# Mutating a helical minibinder against a response regulator receiver domain

## The starting design

The starting design is a 65-residue minibinder that lays its first helix against a response regulator receiver domain-containing protein from Hyphomicrobiales. All structures and effects on binding described here come from computational prediction, not from experiment.

Target sequence: MRILVVEDDPLIREFVVDALREEGHQVIHAADGEEALAWCKRKVAEVLVTDVKLPGKIDGWQIAEQCREHDPRLPVIYATGFSPVTPRPVAGSLVLQKPYHPDQVVAAIREMTGRKR

Starting binder sequence: SRPARNALVYGLQYFKLVYDMEMPEEKKKKLTEERDKFMRLAKEDPENAEEHLDAFMAFAESLLQ

In silico complex, binder last:
Amino acid sequence: MRILVVEDDPLIREFVVDALREEGHQVIHAADGEEALAWCKRKVAEVLVTDVKLPGKIDGWQIAEQCREHDPRLPVIYATGFSPVTPRPVAGSLVLQKPYHPDQVVAAIREMTGRKR
Amino acid sequence: SRPARNALVYGLQYFKLVYDMEMPEEKKKKLTEERDKFMRLAKEDPENAEEHLDAFMAFAESLLQ
């Protein structure tokens, strides 16, 4: 599947991207909300994996909401730590609590794309 | 290796959570040095990556006390 990964830390991003590519996914990555929204407008992503807290003014809640405007059924996985903002997950999404393992992201995508076999 | 990658991502996220806590700059430097040590050990000794992670987190916890 084509996965958009939004993660500002380059080391964490590299490891997560590698884990997803090993599972046969195509991975597009973004370091902030502006880059992520540019990808969403092109409608190339089949799954969104996003941190909630990101540099700049655009957070993961907003990224998912705007991407769902272009693709209302887009599977969304959030990665969250502590956030003072009230969570607003889009319908049918999954939330991973930090710290997490990359294998948890792989498993979440399998769950959201409807096949466990 | 998959266990080492899991430990590395978990540990890097843990580092960032602790680093954002209020602490003296000297302790932040020590935390960063220990993070780098953890990363090296997890890559060089991937079979024991979880033990290296546990050691790093124990060190970090000691700085918060």

Near the start of the helix, binder R2 forms salt bridges with target E23 and D103, while R5 pairs with target E22 and lies across F15 and A19. Binder N6 hydrogen-bonds to target D103. In the middle, binder L8, V9 and L12 cover a hydrophobic patch formed by target I12, F15 and P102. Binder Y10, Q13 and L17 follow the target loop from K98 to Y100, and binder K16 pairs with target D9.

Each design below mutates the incumbent, the best binder so far, and is compared with it.

## R5→F

With R5→F, predicted affinity is essentially unchanged. The phenylalanine gives up the salt bridge to target E22, but keeps the packing on F15 and A19 and adds D18. A ring lying against the target helix may be a fair exchange for an exposed ion pair. The starting design remains the incumbent.

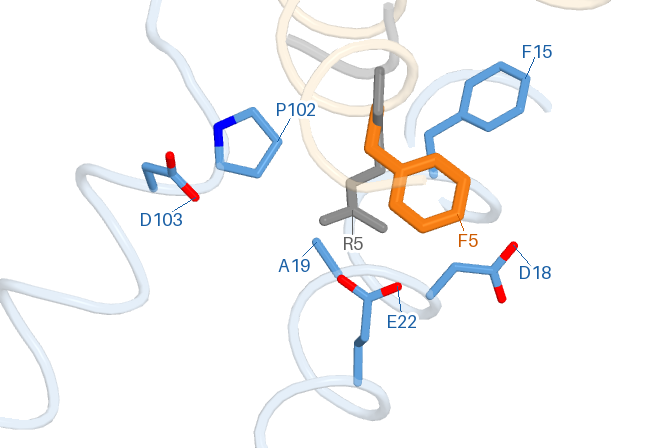
R5→F near target F15, D18, A19 and E22, with the old side chain in gray, the new one in orange and target residues in blue. Dashes in these pictures mark polar contacts in a single prediction; the text follows the consensus of the predictions, so the two can differ.

## Y10→L and M39→V

Together, Y10→L and M39→V are predicted to weaken binding. Leucine still rests on target P99 and Y100 and adds H101, while position 39, in the binder's second helix, only grazes target L11 before and after. Binder K16 trades target D9 for E7, D8 and D51. These contacts offer no clear cause, and neither mutation can be blamed alone. Both are dropped.

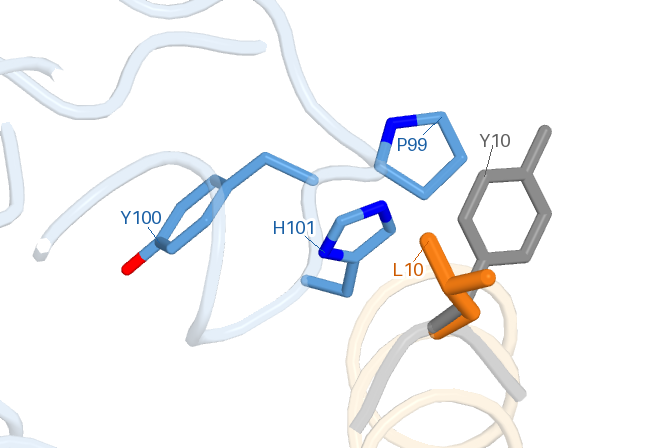
Y10→L beside target P99, Y100 and H101.

## R2→H and Y10→S

The combination of R2→H and Y10→S is expected to bind about as well as the incumbent. Histidine replaces the salt bridges to target E23 and D103 with a hydrogen bond to E22. Serine loses the tyrosine's packing but hydrogen-bonds to the backbone of target Y100. The new polar contacts may offset the losses, and a ring at position 10 appears dispensable in this setting. Neither mutation is kept.

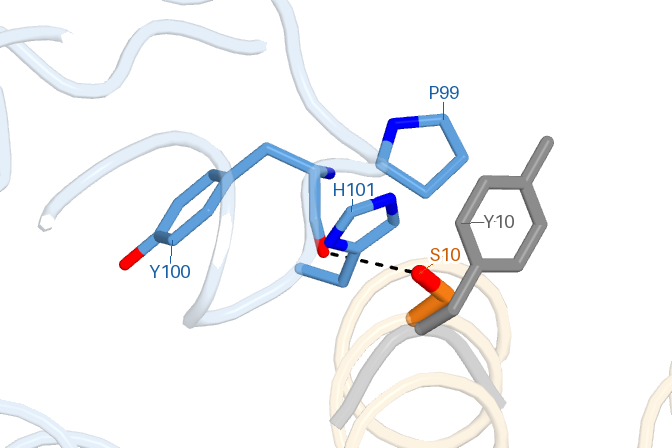
Y10→S beside target P99, Y100 and H101.

## R5→P

The modelled interaction gets weaker with R5→P. Proline touches only target F15, losing A19 and the E22 salt bridge. Since phenylalanine does without that bridge, the likelier causes are proline's short reach and its missing backbone amide hydrogen, which can disturb a helix. The incumbent stands.

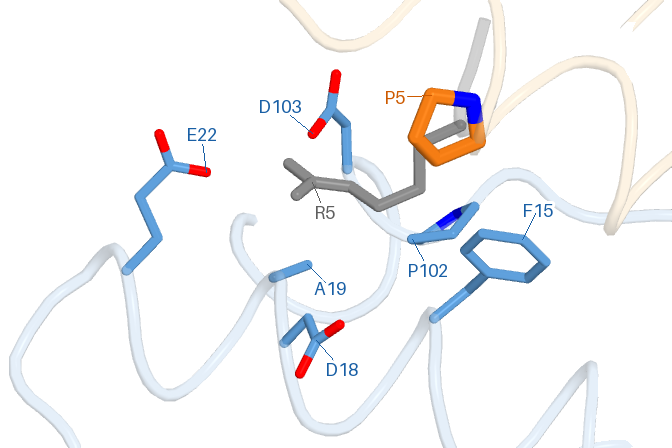
R5→P near target F15, A19 and E22.

## R5→F and L17→Q

Pairing R5→F with L17→Q is predicted to strengthen binding. Binder F5 spreads over target F15, D18, A19 and E22, while Q17 keeps the contact with P99 and stops packing on K98. Binder N6 gains a hydrogen bond to the backbone of target D103, and V9 reaches target V16.

Because R5→F alone makes little difference, the gain probably comes from L17→Q or from the two acting together. A polar amide may suit the edge of the target loop better than leucine does. This design becomes the incumbent.

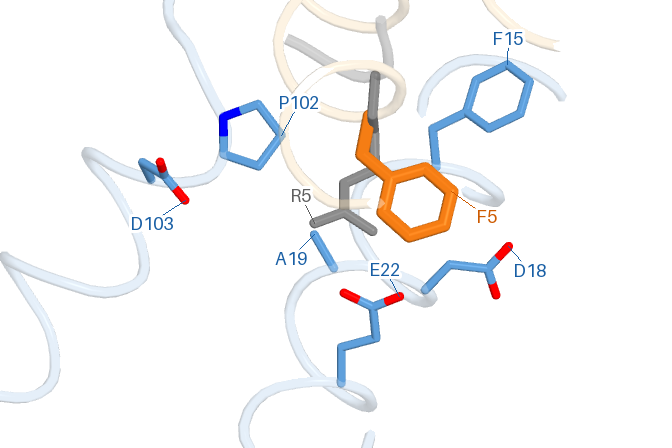
R5→F near target F15, D18, A19 and E22.

## R2→V and N6→V

Predicted affinity decreases sharply with R2→V and N6→V, and the binder can no longer be placed reliably on the target. In the incumbent, R2 pairs with target E22, E23 and D103, and N6 nestles against H101, P102 and D103, hydrogen-bonding to both the side chain and backbone of D103. Valine's side chain offers neither charge nor hydrogen bonds, which plausibly leaves this acidic region without partners. The separate costs are unknown, and both mutations are discarded.

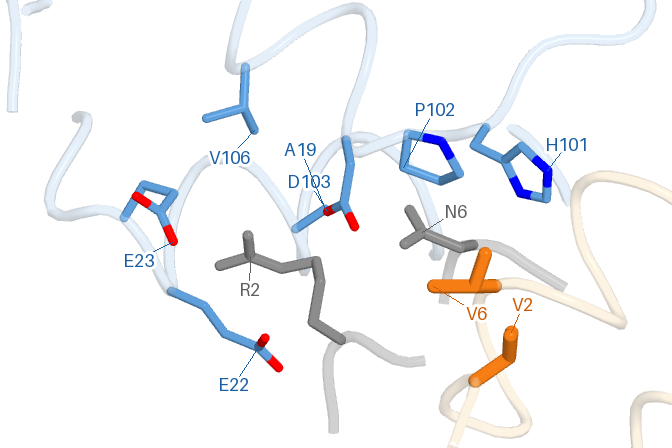
N6→V and R2→V near target E22, E23, H101, P102 and D103.

## K16→Q and R40→E

K16→Q with R40→E leaves the modelled interaction much as it is. Glutamine turns the salt bridge with target D9 into a hydrogen bond, suggesting that a neutral polar partner can serve there. Binder position 40 has no lasting contact with the target in either form. The incumbent is retained.

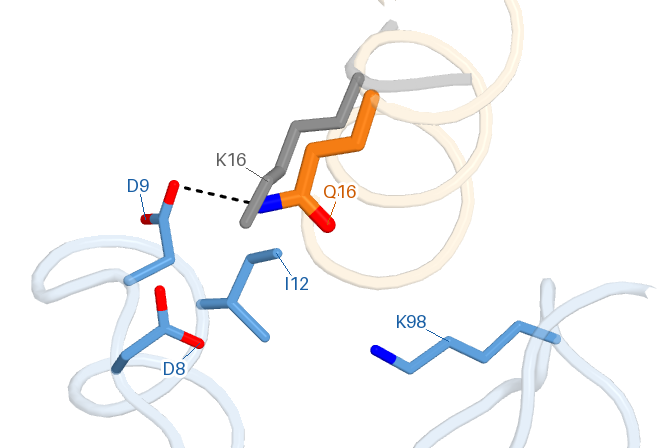
K16→Q near target D8, D9, I12 and K98.

## V9→A and K43→R

The design carrying V9→A and K43→R is predicted to bind more weakly. Binder V9 sits among target F15, V16, Y100 and P102, whereas alanine reaches only P102. Arginine at position 43 packs on target F15 just as lysine does. An underfilled hydrophobic centre is the natural inference, although the mutations are not separated. Neither is carried forward.

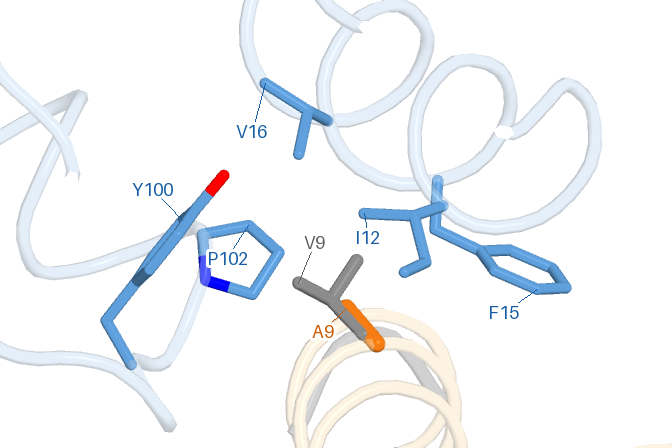
V9→A among target I12, F15, V16, Y100 and P102.

## L8→T and K43→Y

With L8→T and K43→Y, the design is expected to be a much weaker binder. Threonine still touches target F15, but is smaller, more polar and less favorable in a helix than leucine. Tyrosine loses the lysine's contact with that same ring. Binder M39 also leaves target F15, and V9 leaves Y100. Poorer enclosure of F15 may explain the drop, with either mutation or both responsible. The pair is rejected.

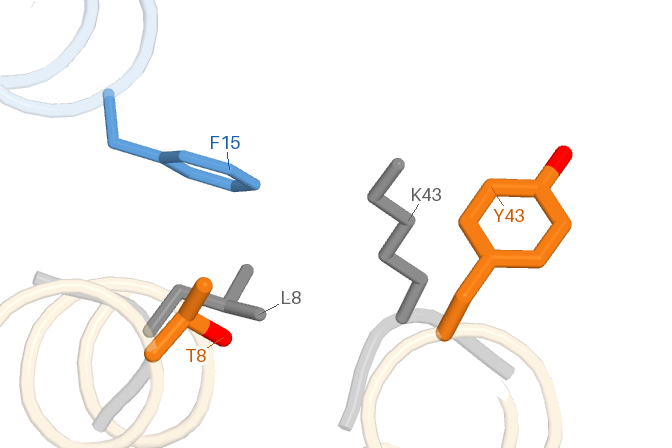
L8→T and K43→Y around target F15.

## F5→M

F5→M has little effect on predicted affinity. Methionine keeps target D18 and A19 but loses F15 and E22, and binder M39 also slips off F15. Arginine, phenylalanine and methionine all reach A19, so reach may matter more here than aromaticity. F5 stays.

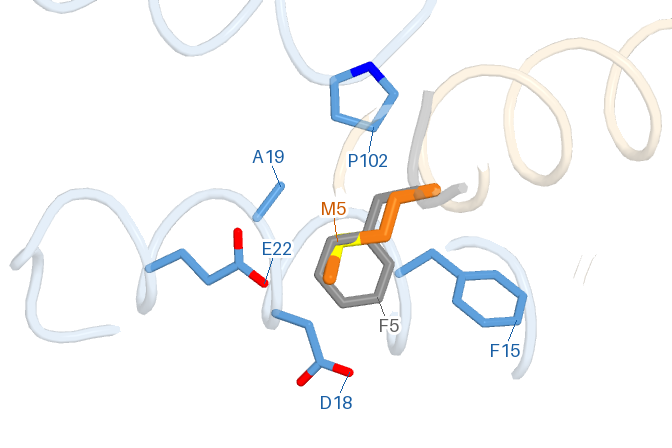
F5→M near target F15, D18, A19 and E22.

## L12→F

L12→F is predicted to weaken binding greatly. Leucine fits against target L11, I12 and F15, while phenylalanine keeps only L11 and I12, and binder M39 loses F15 too. Similar losses at F15 are tolerated with F5→M, so the cause may lie in shape: a larger, rigid ring probably fits this central site poorly. The incumbent keeps L12.

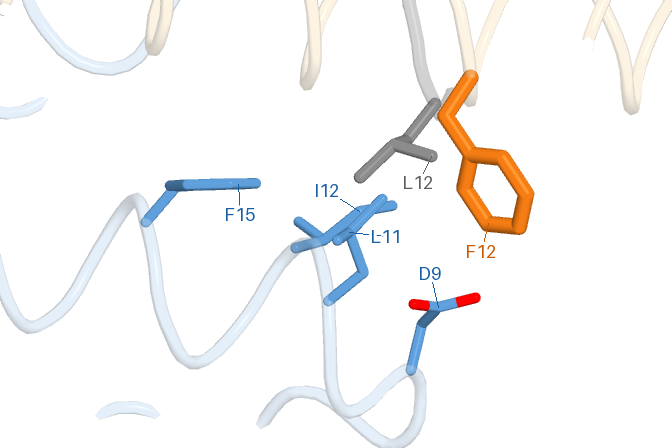
L12→F against target L11, I12 and F15.

## F5→P and Y10→R

The modelled interaction gets far weaker with F5→P and Y10→R, and no dependable binding arrangement emerges. The mutations remove the ring lying along the target helix from F15 to E22, as well as the one resting on target P99, Y100 and H101. Proline at position 5 is already unfavorable in the starting design, so it probably contributes, but arginine's share is unknown. Both are set aside.

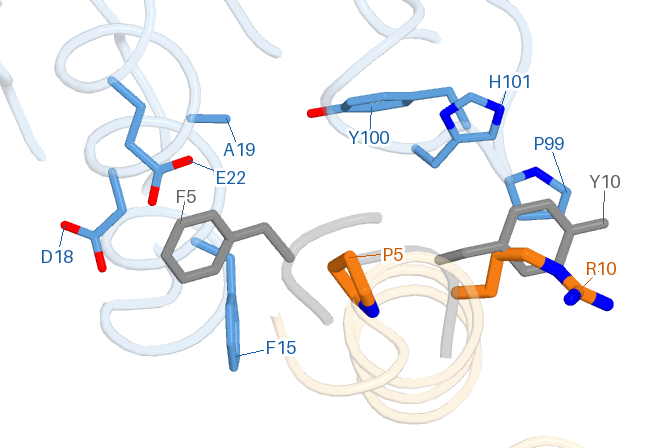
F5→P and Y10→R near target F15, A19, P99, Y100 and H101.

## N6→D

N6→D causes a large decrease in predicted affinity, leaving the binder's position uncertain. Asparagine hydrogen-bonds to the side chain and backbone of target D103. Aspartate has almost the same shape, but lacks the amide donor and brings a negative charge up to another. This single mutation suggests that hydrogen bonding and charge, more than size, govern the site. N6 is retained.

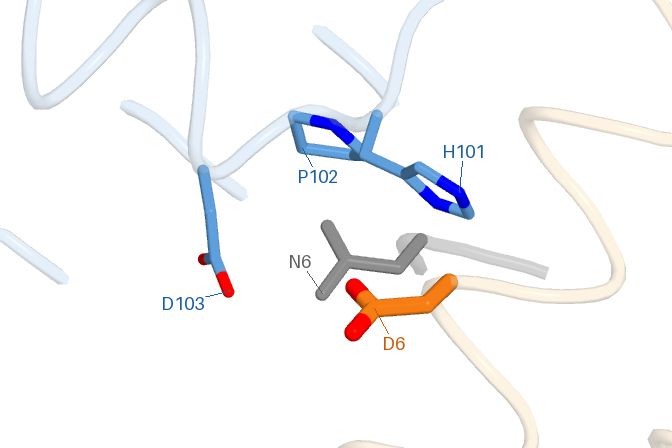
N6→D beside target H101, P102 and D103.

## R2→K

With R2→K, the design is predicted to bind more tightly. Lysine keeps the packing and salt bridge with target D103, but gives up the arginine's bridges to E22 and E23, and binder F5 loses target F15. The contacts do not explain the gain, though they suggest that pairing with D103 is sufficient here. This design becomes the incumbent, carrying K2, F5 and Q17.

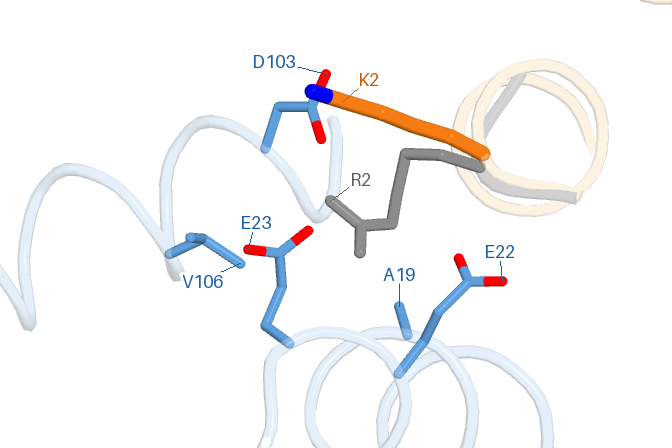
R2→K near target E22, E23 and D103.

## T32→E

Predicted affinity holds steady with T32→E. This position in the binder's second helix makes no persistent target contact with either side chain. Elsewhere, binder K2 picks up a salt bridge to target E23 and stops packing on D103. The mutation is not adopted.

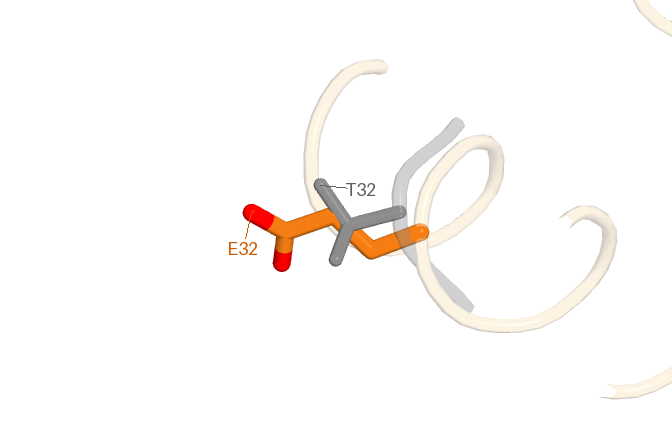
T32→E, with no target residue close enough to be drawn.

## Y10→D

Y10→D is expected to give a much weaker binder, whose placement on the target is unresolved. The tyrosine's packing on target P99, Y100 and H101 is removed, but serine's tolerance alongside R2→H argues that losing the ring is not the whole cause. A carboxylate is probably costly to bury against this loop, near an already acidic surface. Y10 stays.

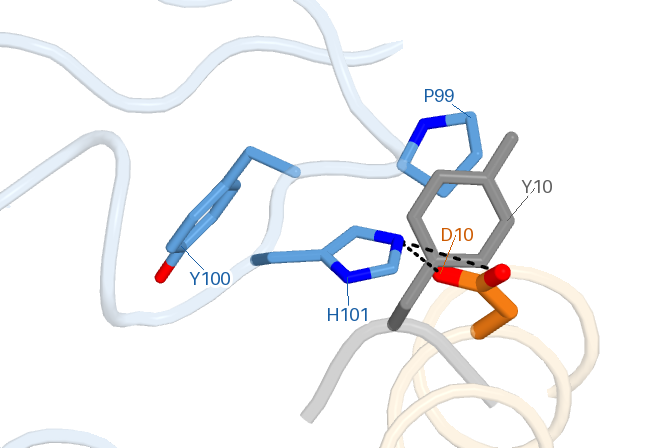
Y10→D beside target P99, Y100 and H101.

## E22→D and L41→R

The binder mutations E22→D and L41→R leave the modelled interaction about the same. Neither the loop position 22 nor position 41 in the second helix engages the target steadily, before or after. Binder K2 again gains a bridge to target E23, without evident benefit. The incumbent is unchanged.

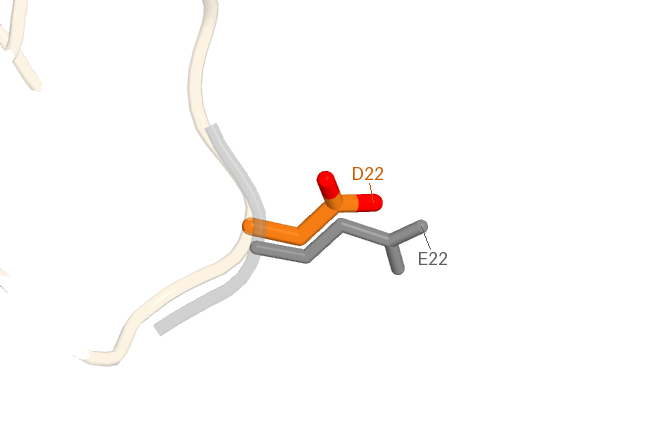
E22→D in the binder, with no target residue near enough to be shown.

## R40→E

On its own, R40→E is predicted neither to strengthen nor to weaken binding appreciably. The charge reversal falls away from the interface, and binder K2 once more reaches target E23. The result agrees with the earlier pairing with K16→Q, and the mutation is not kept.

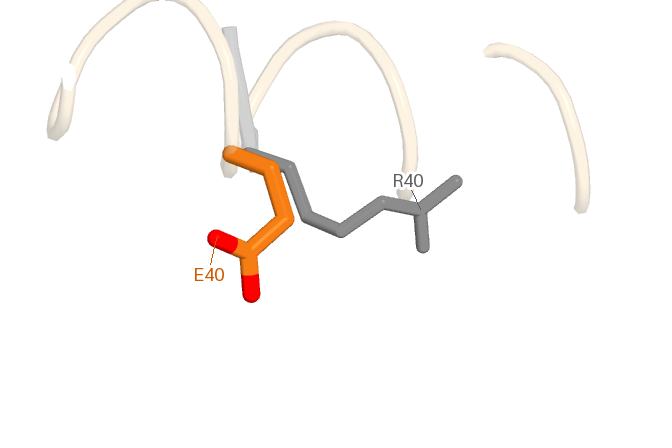
R40→E, with no target residue within drawing range.

## The final design

The best design overall carries R2→K, R5→F and L17→Q. It is predicted to bind more tightly than the starting design, with a confidently modelled interface in which binder Q17 hydrogen-bonds to the backbone of target K98.

Final binder sequence: SKPAFNALVYGLQYFKQVYDMEMPEEKKKKLTEERDKFMRLAKEDPENAEEHLDAFMAFAESLLQ

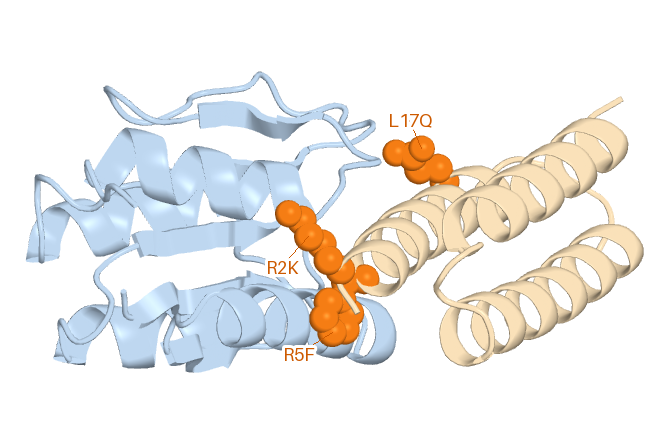
The final complex, with the target in pale blue, the binder in pale orange and the side chains that differ from the start as orange spheres.

## What the target wants from a binder

The predictions favor a helix with a closely fitted aliphatic centre and polar flanks. Binder L8, V9 and L12, supported by M39 and K43, cover the target's hydrophobic patch around I12, F15 and P102. Phenylalanine at position 12 is strongly disfavored, and designs that shrink position 8 or 9 also lose predicted affinity, although each includes a mutation at position 43.

At target D103, the predictions favor asparagine at binder position 6 and lysine at position 2. Position 5 accepts several long or bulky side chains that reach target A19. Along the target's K98 to H101 loop, the favored set is Y10, Q17 and the never-varied Q13, while target D9 accepts lysine or glutamine at position 16.

The changes to avoid are aspartate at position 6 or 10, proline at position 5, and valines together at positions 2 and 6. The mutations tried away from the interface, at binder positions 22, 32, 40 and 41, make little predicted difference.